A tryptophan sits on one of the helices of the target, a DUF2934 domain-containing protein from Bradyrhizobium, offering a broad aromatic face in a site rich in arginines and acidic residues. The binder is a nanobody, numbered sequentially along its chain.

Target sequence: MDRNEDSRELEREIERATRLASGVTDQTTYQRLIQFIEELRQGLRQRLAARRSRDATRARAHELWEQHGRPVGRDLEFWLQAERELRGDEND

Starting nanobody: EVKLVESGGGLVQPGGSLRLSCAASGSTSLLAIMGWYRQTPGKQRDLVADITYSGITNYGDSVKGRFTISRDNTKNTVYLQMNSLKPEDTAVYYCYGETAFGIEYWGQGTQVTVSS

Here is the predicted structure of the unmutated complex.
Amino acid sequence: MDRNEDSRELEREIERATRLASGVTDQTTYQRLIQFIEELRQGLRQRLAARRSRDATRARAHELWEQHGRPVGRDLEFWLQAERELRGDEND
Amino acid sequence: EVKLVESGGGLVQPGGSLRLSCAASGSTSLLAIMGWYRQTPGKQRDLVADITYSGITNYGDSVKGRFTISRDNTKNTVYLQMNSLKPEDTAVYYCYGETAFGIEYWGQGTQVTVSS
Repeated sequence: MDRNEDSRELEREIERATRLASGVTDQTTYQRLIQFIEELRQGLRQRLAARRSRDATRARAHELWEQHGRPVGRDLEFWLQAERELRGDEND
Repeated sequence: EVKLVESGGGLVQPGGSLRLSCAASGSTSLLAIMGWYRQTPGKQRDLVADITYSGITNYGDSVKGRFTISRDNTKNTVYLQMNSLKPEDTAVYYCYGETAFGIEYWGQGTQVTVSS
């Protein structure tokens, strides 16, 4: 299963829409297409940011787990700690 | 291991509402992330929404403002409230879960059909 395919499909859609916009001469149609492209780009940025945040949380959680001796059954504990650290939190 | 069991799909008219539920069962799993993906024939699964154990949500652009994800950690259950349904929302909806270290689980899928 490839969860990253959603982002790649969105990237392809942005590329297609951008190519269409480059050939449009009607100003009203052009402006609508540019707005549509910007909406797609905003969605892509949000999706990529969410993925990066989760990857960072997982990596930090794994690091904490190793530091505590790789205990069995405490994985979610370390995830939650990592989440607090990375969510812009200044606490330790 | 973890099993995800979905419910709540069905046929609904445009503008209608449905609520999907997905319960996780298994010996040890509190899932760090639970959520929903959907798939139409011939396409890859697309993110609908997901939610972390602490309640941080993420929505696909096409459903933002219409769908609401929530979870009940005491029941290991995630919910998807789908309002203002459109024919474009027609798909098989799959429950998704992920452990803290990235092991993924998927439900069997439930059909949602939005048609007049």

That tryptophan, target W79, meets binder residues from CDR1 and CDR3. Nearby, CDR2 lies against target R54, L76, L80 and E83, while CDR3 and the framework reach target R3, in a loop near the N-terminus. All structures and effects described here come from computational prediction of the interface, not from measurement. Each variant is built from, and compared with, the current lead, initially the starting nanobody.

## Variant 1: N58Y, E98L, A100G

Binder N58 in CDR2 grazes target A50 and R54. In CDR3, E98 forms salt bridges with target R3 and R58, and A100 rests against target D75 and W79. Predicted affinity is sharply down. The variant has no reliable docked position. Losing the charge at 98 is a plausible cause, but the substitutions cannot be judged separately.

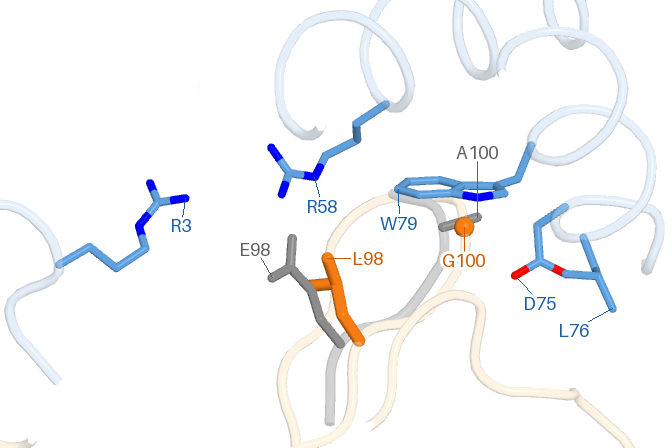
Binder A100G and E98L near target R3, R58, D75 and W79, with old side chains in gray, new ones in orange and target residues in blue. Dashes in these pictures mark polar contacts in a single prediction; the text counts only contacts that most of the models share.

## Variant 2: I56N

Binder I56, in CDR2, lies against target R87. With I56N, affinity is expected to increase, and this variant becomes the current lead. The asparagine only brushes target R54, E83 and R87, so no new bond explains the gain. A small polar side chain may suit these charged surroundings better than a hydrophobic one.

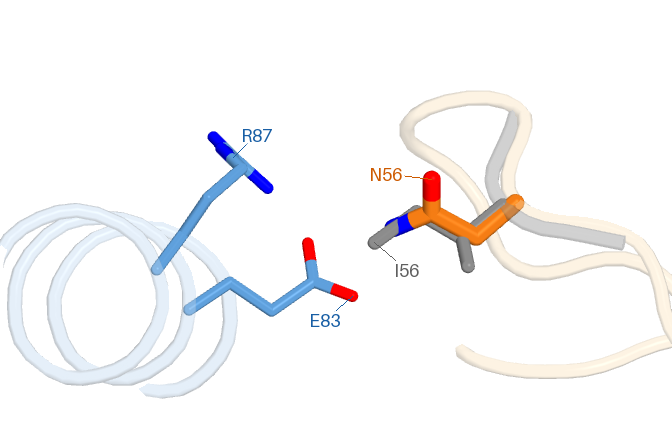
Binder I56N beside target E83 and R87.

## Variant 3: E98Y

This substitution alone replaces the binder glutamate that pairs with target R3 and R58. For the E98Y variant, the interface is predicted to bind far worse. Tyrosine touches target R3 and hydrogen bonds to it, but both salt bridges are gone. A neutral ring appears to be a poor replacement for a carboxylate between arginines.

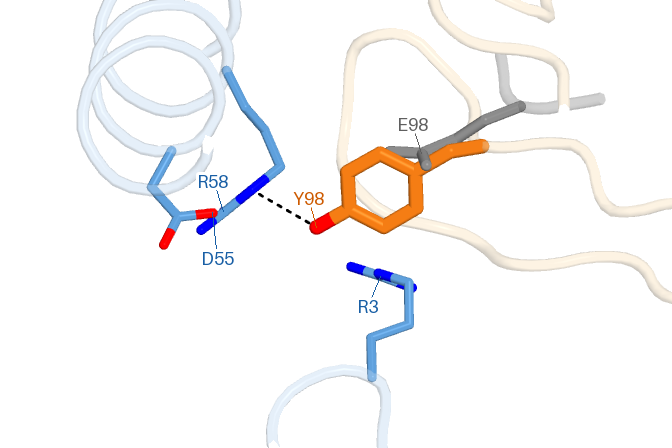
Binder E98Y with target R3, D55 and R58.

## Variant 4: I33K, F101Y, E104L

Binder I33 in CDR1 contacts target R54 and W79. In CDR3, F101 nestles among target A61, H62, W65 and D75, while E104 touches target M1 and pairs with R3. When these substitutions enter the binder, predicted affinity falls steeply. No dependable complex emerges. A lysine beside target R54 and the loss of an acid beside target R3 could both be unfavorable.

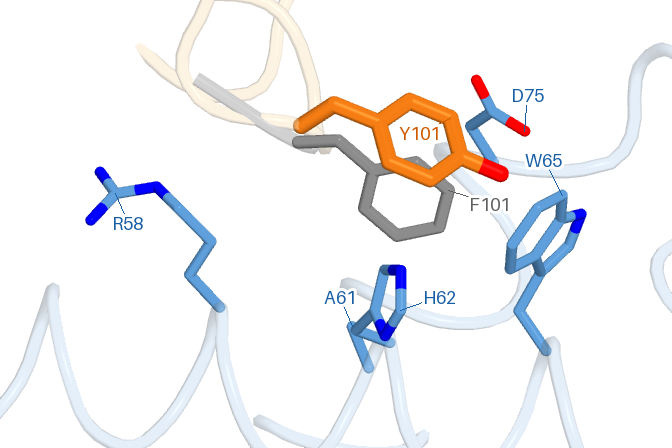
Binder F101Y, laid onto the earlier design's pose, with target A61, H62, W65 and D75.

## Variant 5: A32H, I33T, A100V

Binder A32, I33 and A100 all touch target W79, with I33 also reaching target R54 and A100 reaching target D75. The computed affinity is well down, and the binder's placement is uncertain. Enlarging both alanines may crowd the tryptophan, although the threonine could also contribute.

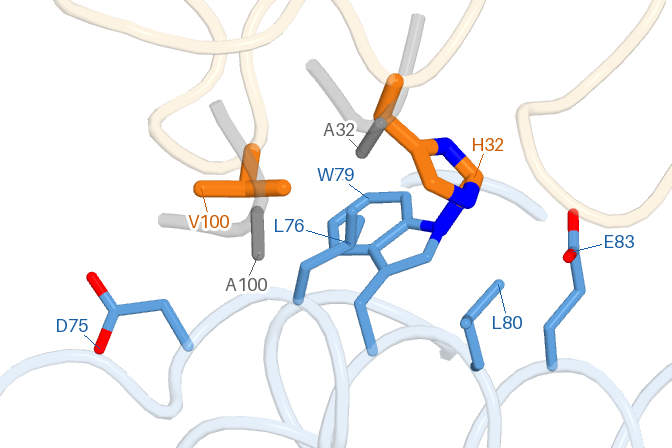
Binder A100V and A32H around target D75, L76 and W79.

## Variant 6: Y53Q, S54D, E104Q

In CDR2, binder Y53 covers target L76 and L80, and S54 hydrogen bonds to target E83. Binder E104 contacts target M1 and R3. Given these substitutions, affinity is expected to decrease greatly. The model cannot settle on a complex. Each change is chemically suspect: one removes a ring from the leucines, another sets an acid beside an acid, and the last neutralizes a salt-bridge partner.

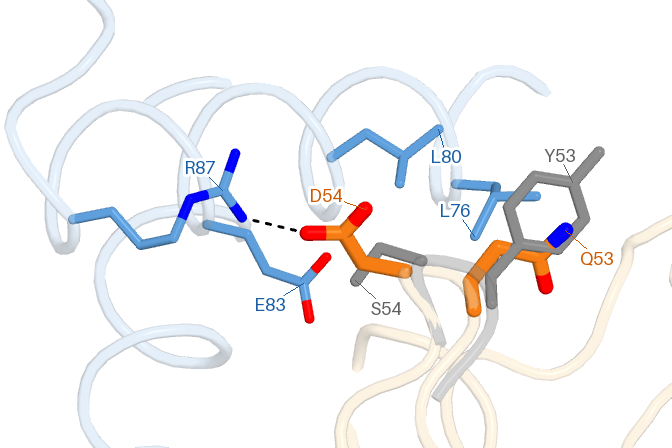
Binder Y53Q and S54D with target L76, L80 and E83.

## Variant 7: I33T, S54R, E98D

These substitutions alter the binder's contacts with target R54 and W79 (I33), E83 (S54), and R3 and R58 (E98). This variant is predicted to bind much more weakly. Arginine might in principle pair with target E83, but it could also meet the target's R84 and R87. Without a trustworthy structure, the cause remains open.

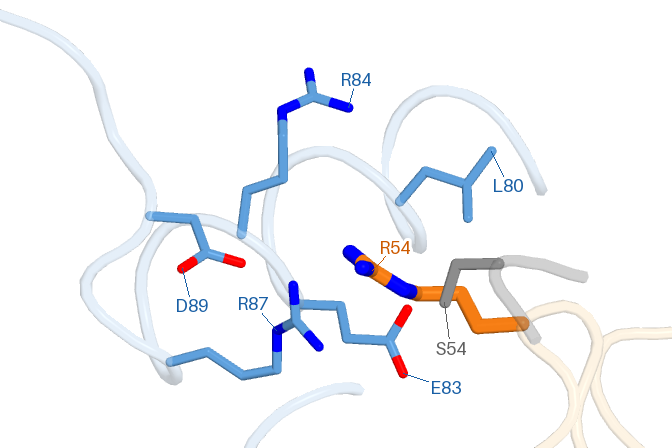
Binder S54R near target E83, R84 and R87.

## Variant 8: S54Y

Here only binder S54, the hydrogen-bond partner of target E83, changes. Putting tyrosine there lowers predicted affinity. The new residue touches target L80, E83 and R84, with a backbone hydrogen bond to E83 and a hydrogen bond to R84. Binder T52 also gains a bond to target E83, and binder N58 a contact with target A50. These additions do not explain the decline, and they show that a more extensive interface need not be predicted to bind better.

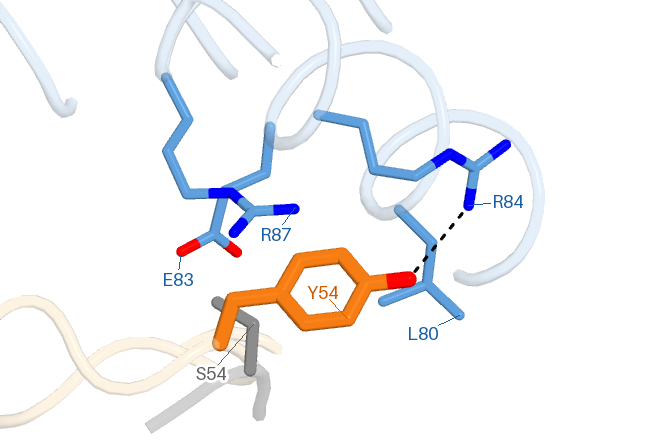
Binder S54Y against target L80, E83 and R84.

## Variant 9: I33T

Binder I33, which lies against target R54 and W79, now changes by itself. Predicted affinity is down. Threonine scarcely reaches either residue, and a new contact between binder Y96 and target R3 does not compensate. Isoleucine's longer hydrocarbon side chain probably fills this space better, so I33T may account for part of the losses in variants 5 and 7.

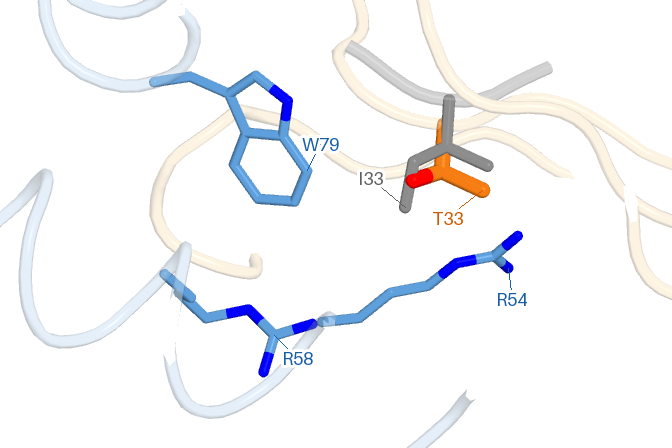
Binder I33T with target R54, R58 and W79.

## Variant 10: F101V

Binder F101 places its ring among target A61, H62, W65 and D75. With valine in its place, affinity is expected to drop sharply, and no credible docking remains. Valine is hydrophobic but short and branched, which suggests that this pocket needs the reach and flat face of a ring.

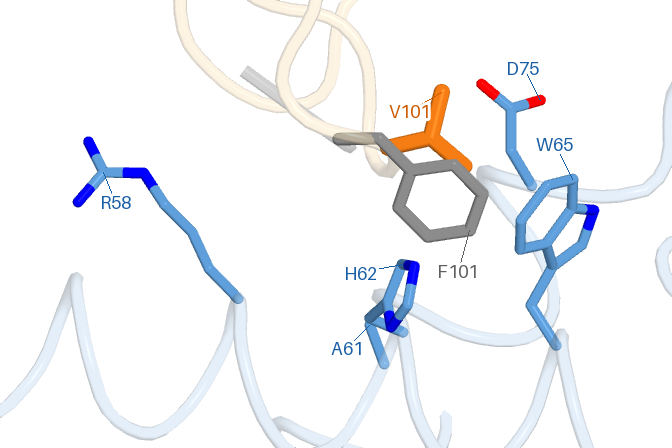
Binder F101V with target A61, H62, W65 and D75.

## Variant 11: Y53P, N58W, Y96F

Binder Y53 covers target L76 and L80. The other contacts are faint: binder N58 with target A50 and R54, and Y96 in CDR3 with target M1 and R3. The resulting interface is modelled as binding far worse, with no well-defined arrangement. Proline removes a ring and constrains the CDR2 backbone, though the bulky tryptophan could be responsible too.

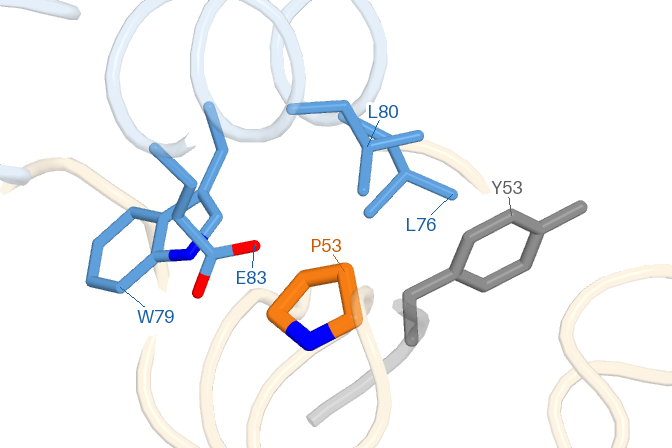
Binder Y53P near target L76, W79 and L80.

## Variant 12: I51E, Y53W, Y96F

Binder I51 in CDR2 has no consistent contact with the target, Y53 lies over target L76 and L80, and Y96 skims target M1 and R3. When these substitutions go into the binder, predicted affinity rises, and all are carried into the current lead.

Binder W53 keeps the leucine contacts, F96 and framework W106 now rest against target R3, and E51 still has no regular partner. The larger ring at 53 may cover the leucines better, but no variant isolates its contribution.

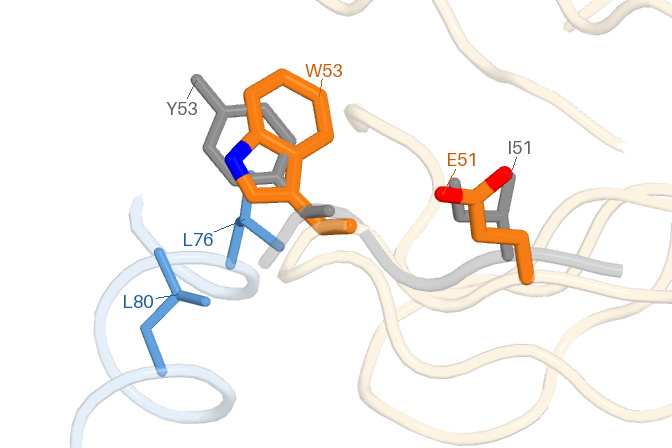
Binder Y53W and I51E, shown with target L76 and L80.

## Variant 13: L30R, N58D, I103V

Binder L30 in CDR1 touches target L76, N58 grazes target A50 and R54, and I103 in CDR3 makes no lasting contact. Predicted affinity is up, and this variant becomes the current lead.

Binder R30 retains the contact with target L76 and adds a salt bridge to target E77. Binder D58 pairs with target R47 and lies against A50, while framework L47 also gains contact with target R47. V103 remains without a steady partner. The new charge pairs are a likely explanation, although their separate effects are unknown.

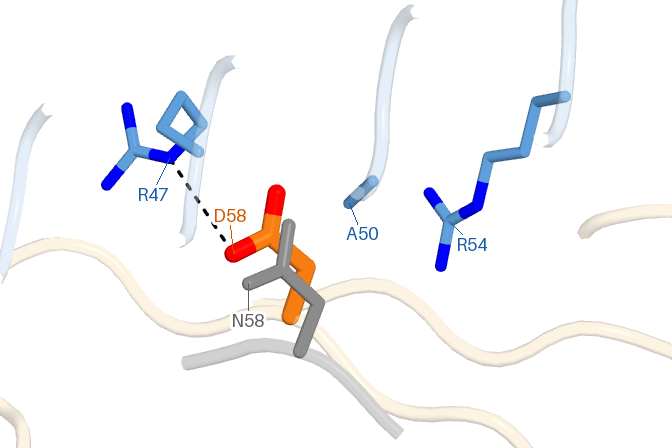
Binder N58D with target R47, A50 and R54.

## Variant 14: R30W, S54N, E98D

Binder R30 contacts target L76 and E77, S54 bonds to target E83, and E98 pairs with target R3 and R58. With these substitutions, affinity is expected to decrease substantially.

Binder W30 keeps target L76 but loses the salt bridge to E77. N54 and D98 preserve their predecessors' bonds, and binder T99 and A100 gain backbone hydrogen bonds to target R58. The lost charge pair may matter, as may a CDR3 shift around the shorter acid, but the contacts do not fully explain so large a drop.

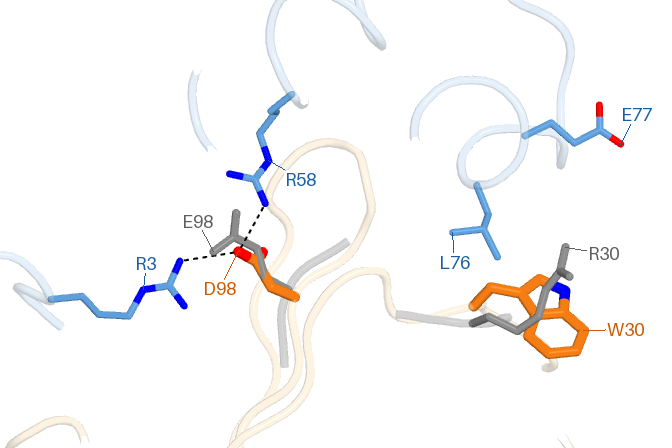
Binder E98D and R30W with target R3, R58, L76 and E77.

## Variant 15: F101Y

This substitution adds only a hydroxyl to the binder ring that sits among target A61, H62, W65 and D75. The F101Y variant is predicted to bind worse. Tyrosine retains those neighbors, while binder Q44 loses its contact with target E5. The hydroxyl may be awkward to accommodate, though keeping the ring appears less damaging than replacing it with valine.

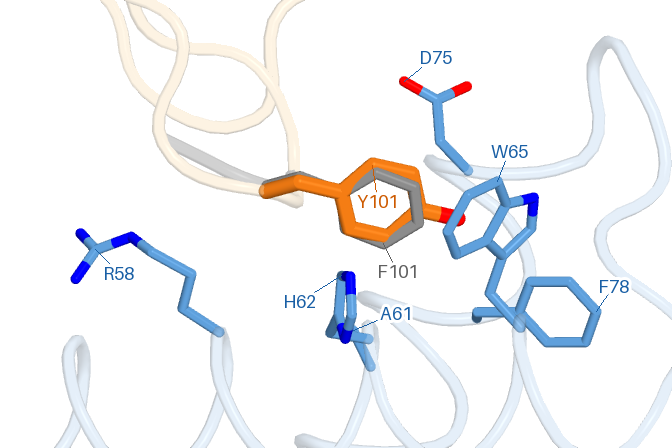
Binder F101Y among target A61, H62, W65 and D75.

## Variant 16: I33V, S54D, G102D

Binder I33 contacts target R54 and W79, S54 bonds to target E83, and G102 in CDR3 lightly touches target R58. Introducing these substitutions makes predicted affinity fall steeply, leaving no convincing complex. As in variant 6, aspartate at 54 may repel target E83. Shortening I33 or giving up glycine's flexibility could add to the loss.

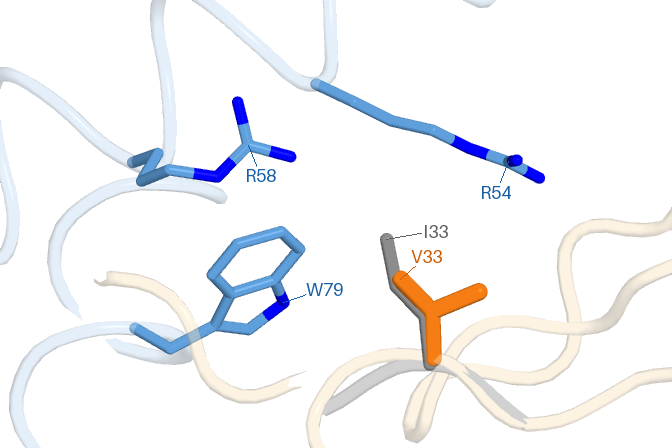
Binder I33V, laid onto the earlier design's pose, with target R54, R58 and W79.

## Variant 17: W53I, F96Y, T99R

Binder W53 covers target L76 and L80, F96 rests against target R3, and T99 in CDR3 just reaches target D75. The computed affinity is markedly down.

Binder I53 still touches both leucines, Y96 hydrogen bonds to target R3, and R99 forms a salt bridge with target D75. Binder T52 gains a bond to target E83, and E98 lies closer against target R58. These contacts do not account for the loss, though a smaller side chain at 53 may cover the leucines less fully.

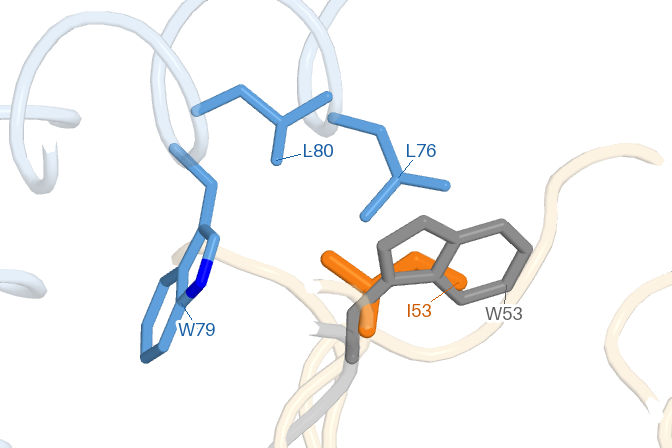
Binder W53I with target L76, W79 and L80.

## The final design and its target

The best design overall is variant 13, which carries L30R, I51E, Y53W, I56N, N58D, Y96F and I103V. It is predicted to bind far better than the starting nanobody, with moderate confidence in the modelled interface.

Final nanobody: EVKLVESGGGLVQPGGSLRLSCAASGSTSRLAIMGWYRQTPGKQRDLVADETWSGNTDYGDSVKGRFTISRDNTKNTVYLQMNSLKPEDTAVYYCFGETAFGVEYWGQGTQVTVSS

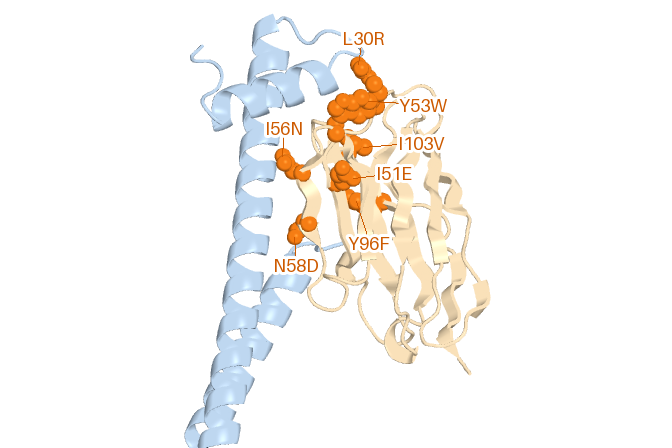
The final complex, with the target in pale blue, the binder in pale orange and side chains that differ from the start as orange spheres.

The predictions favor close nonpolar contacts surrounded by complementary charges. The clearest evidence comes from single substitutions, which support binder F101 in the pocket formed by target A61, H62, W65 and D75, I33 against target R54 and W79, and E98 between target R3 and R58. Along CDR2, they favor a small serine at 54 beside target E83 and a polar asparagine at 56.

Combined substitutions give more tentative support to a large aromatic at binder 53 over target L76 and L80, phenylalanine at 96 against target R3, arginine at 30 opposite target E77, and aspartate at 58 opposite target R47. The best design also keeps alanines at 32 and 100 beside target W79, and pairs D50 with target R54 and E104 with target R3.

The predictions argue against shrinking or hydroxylating the binder's ring at 101, shortening I33, neutralizing E98, or placing bulk or, less certainly, an acid at 54. They favor preserving these close fits over trading them for additional hydrogen bonds or salt bridges.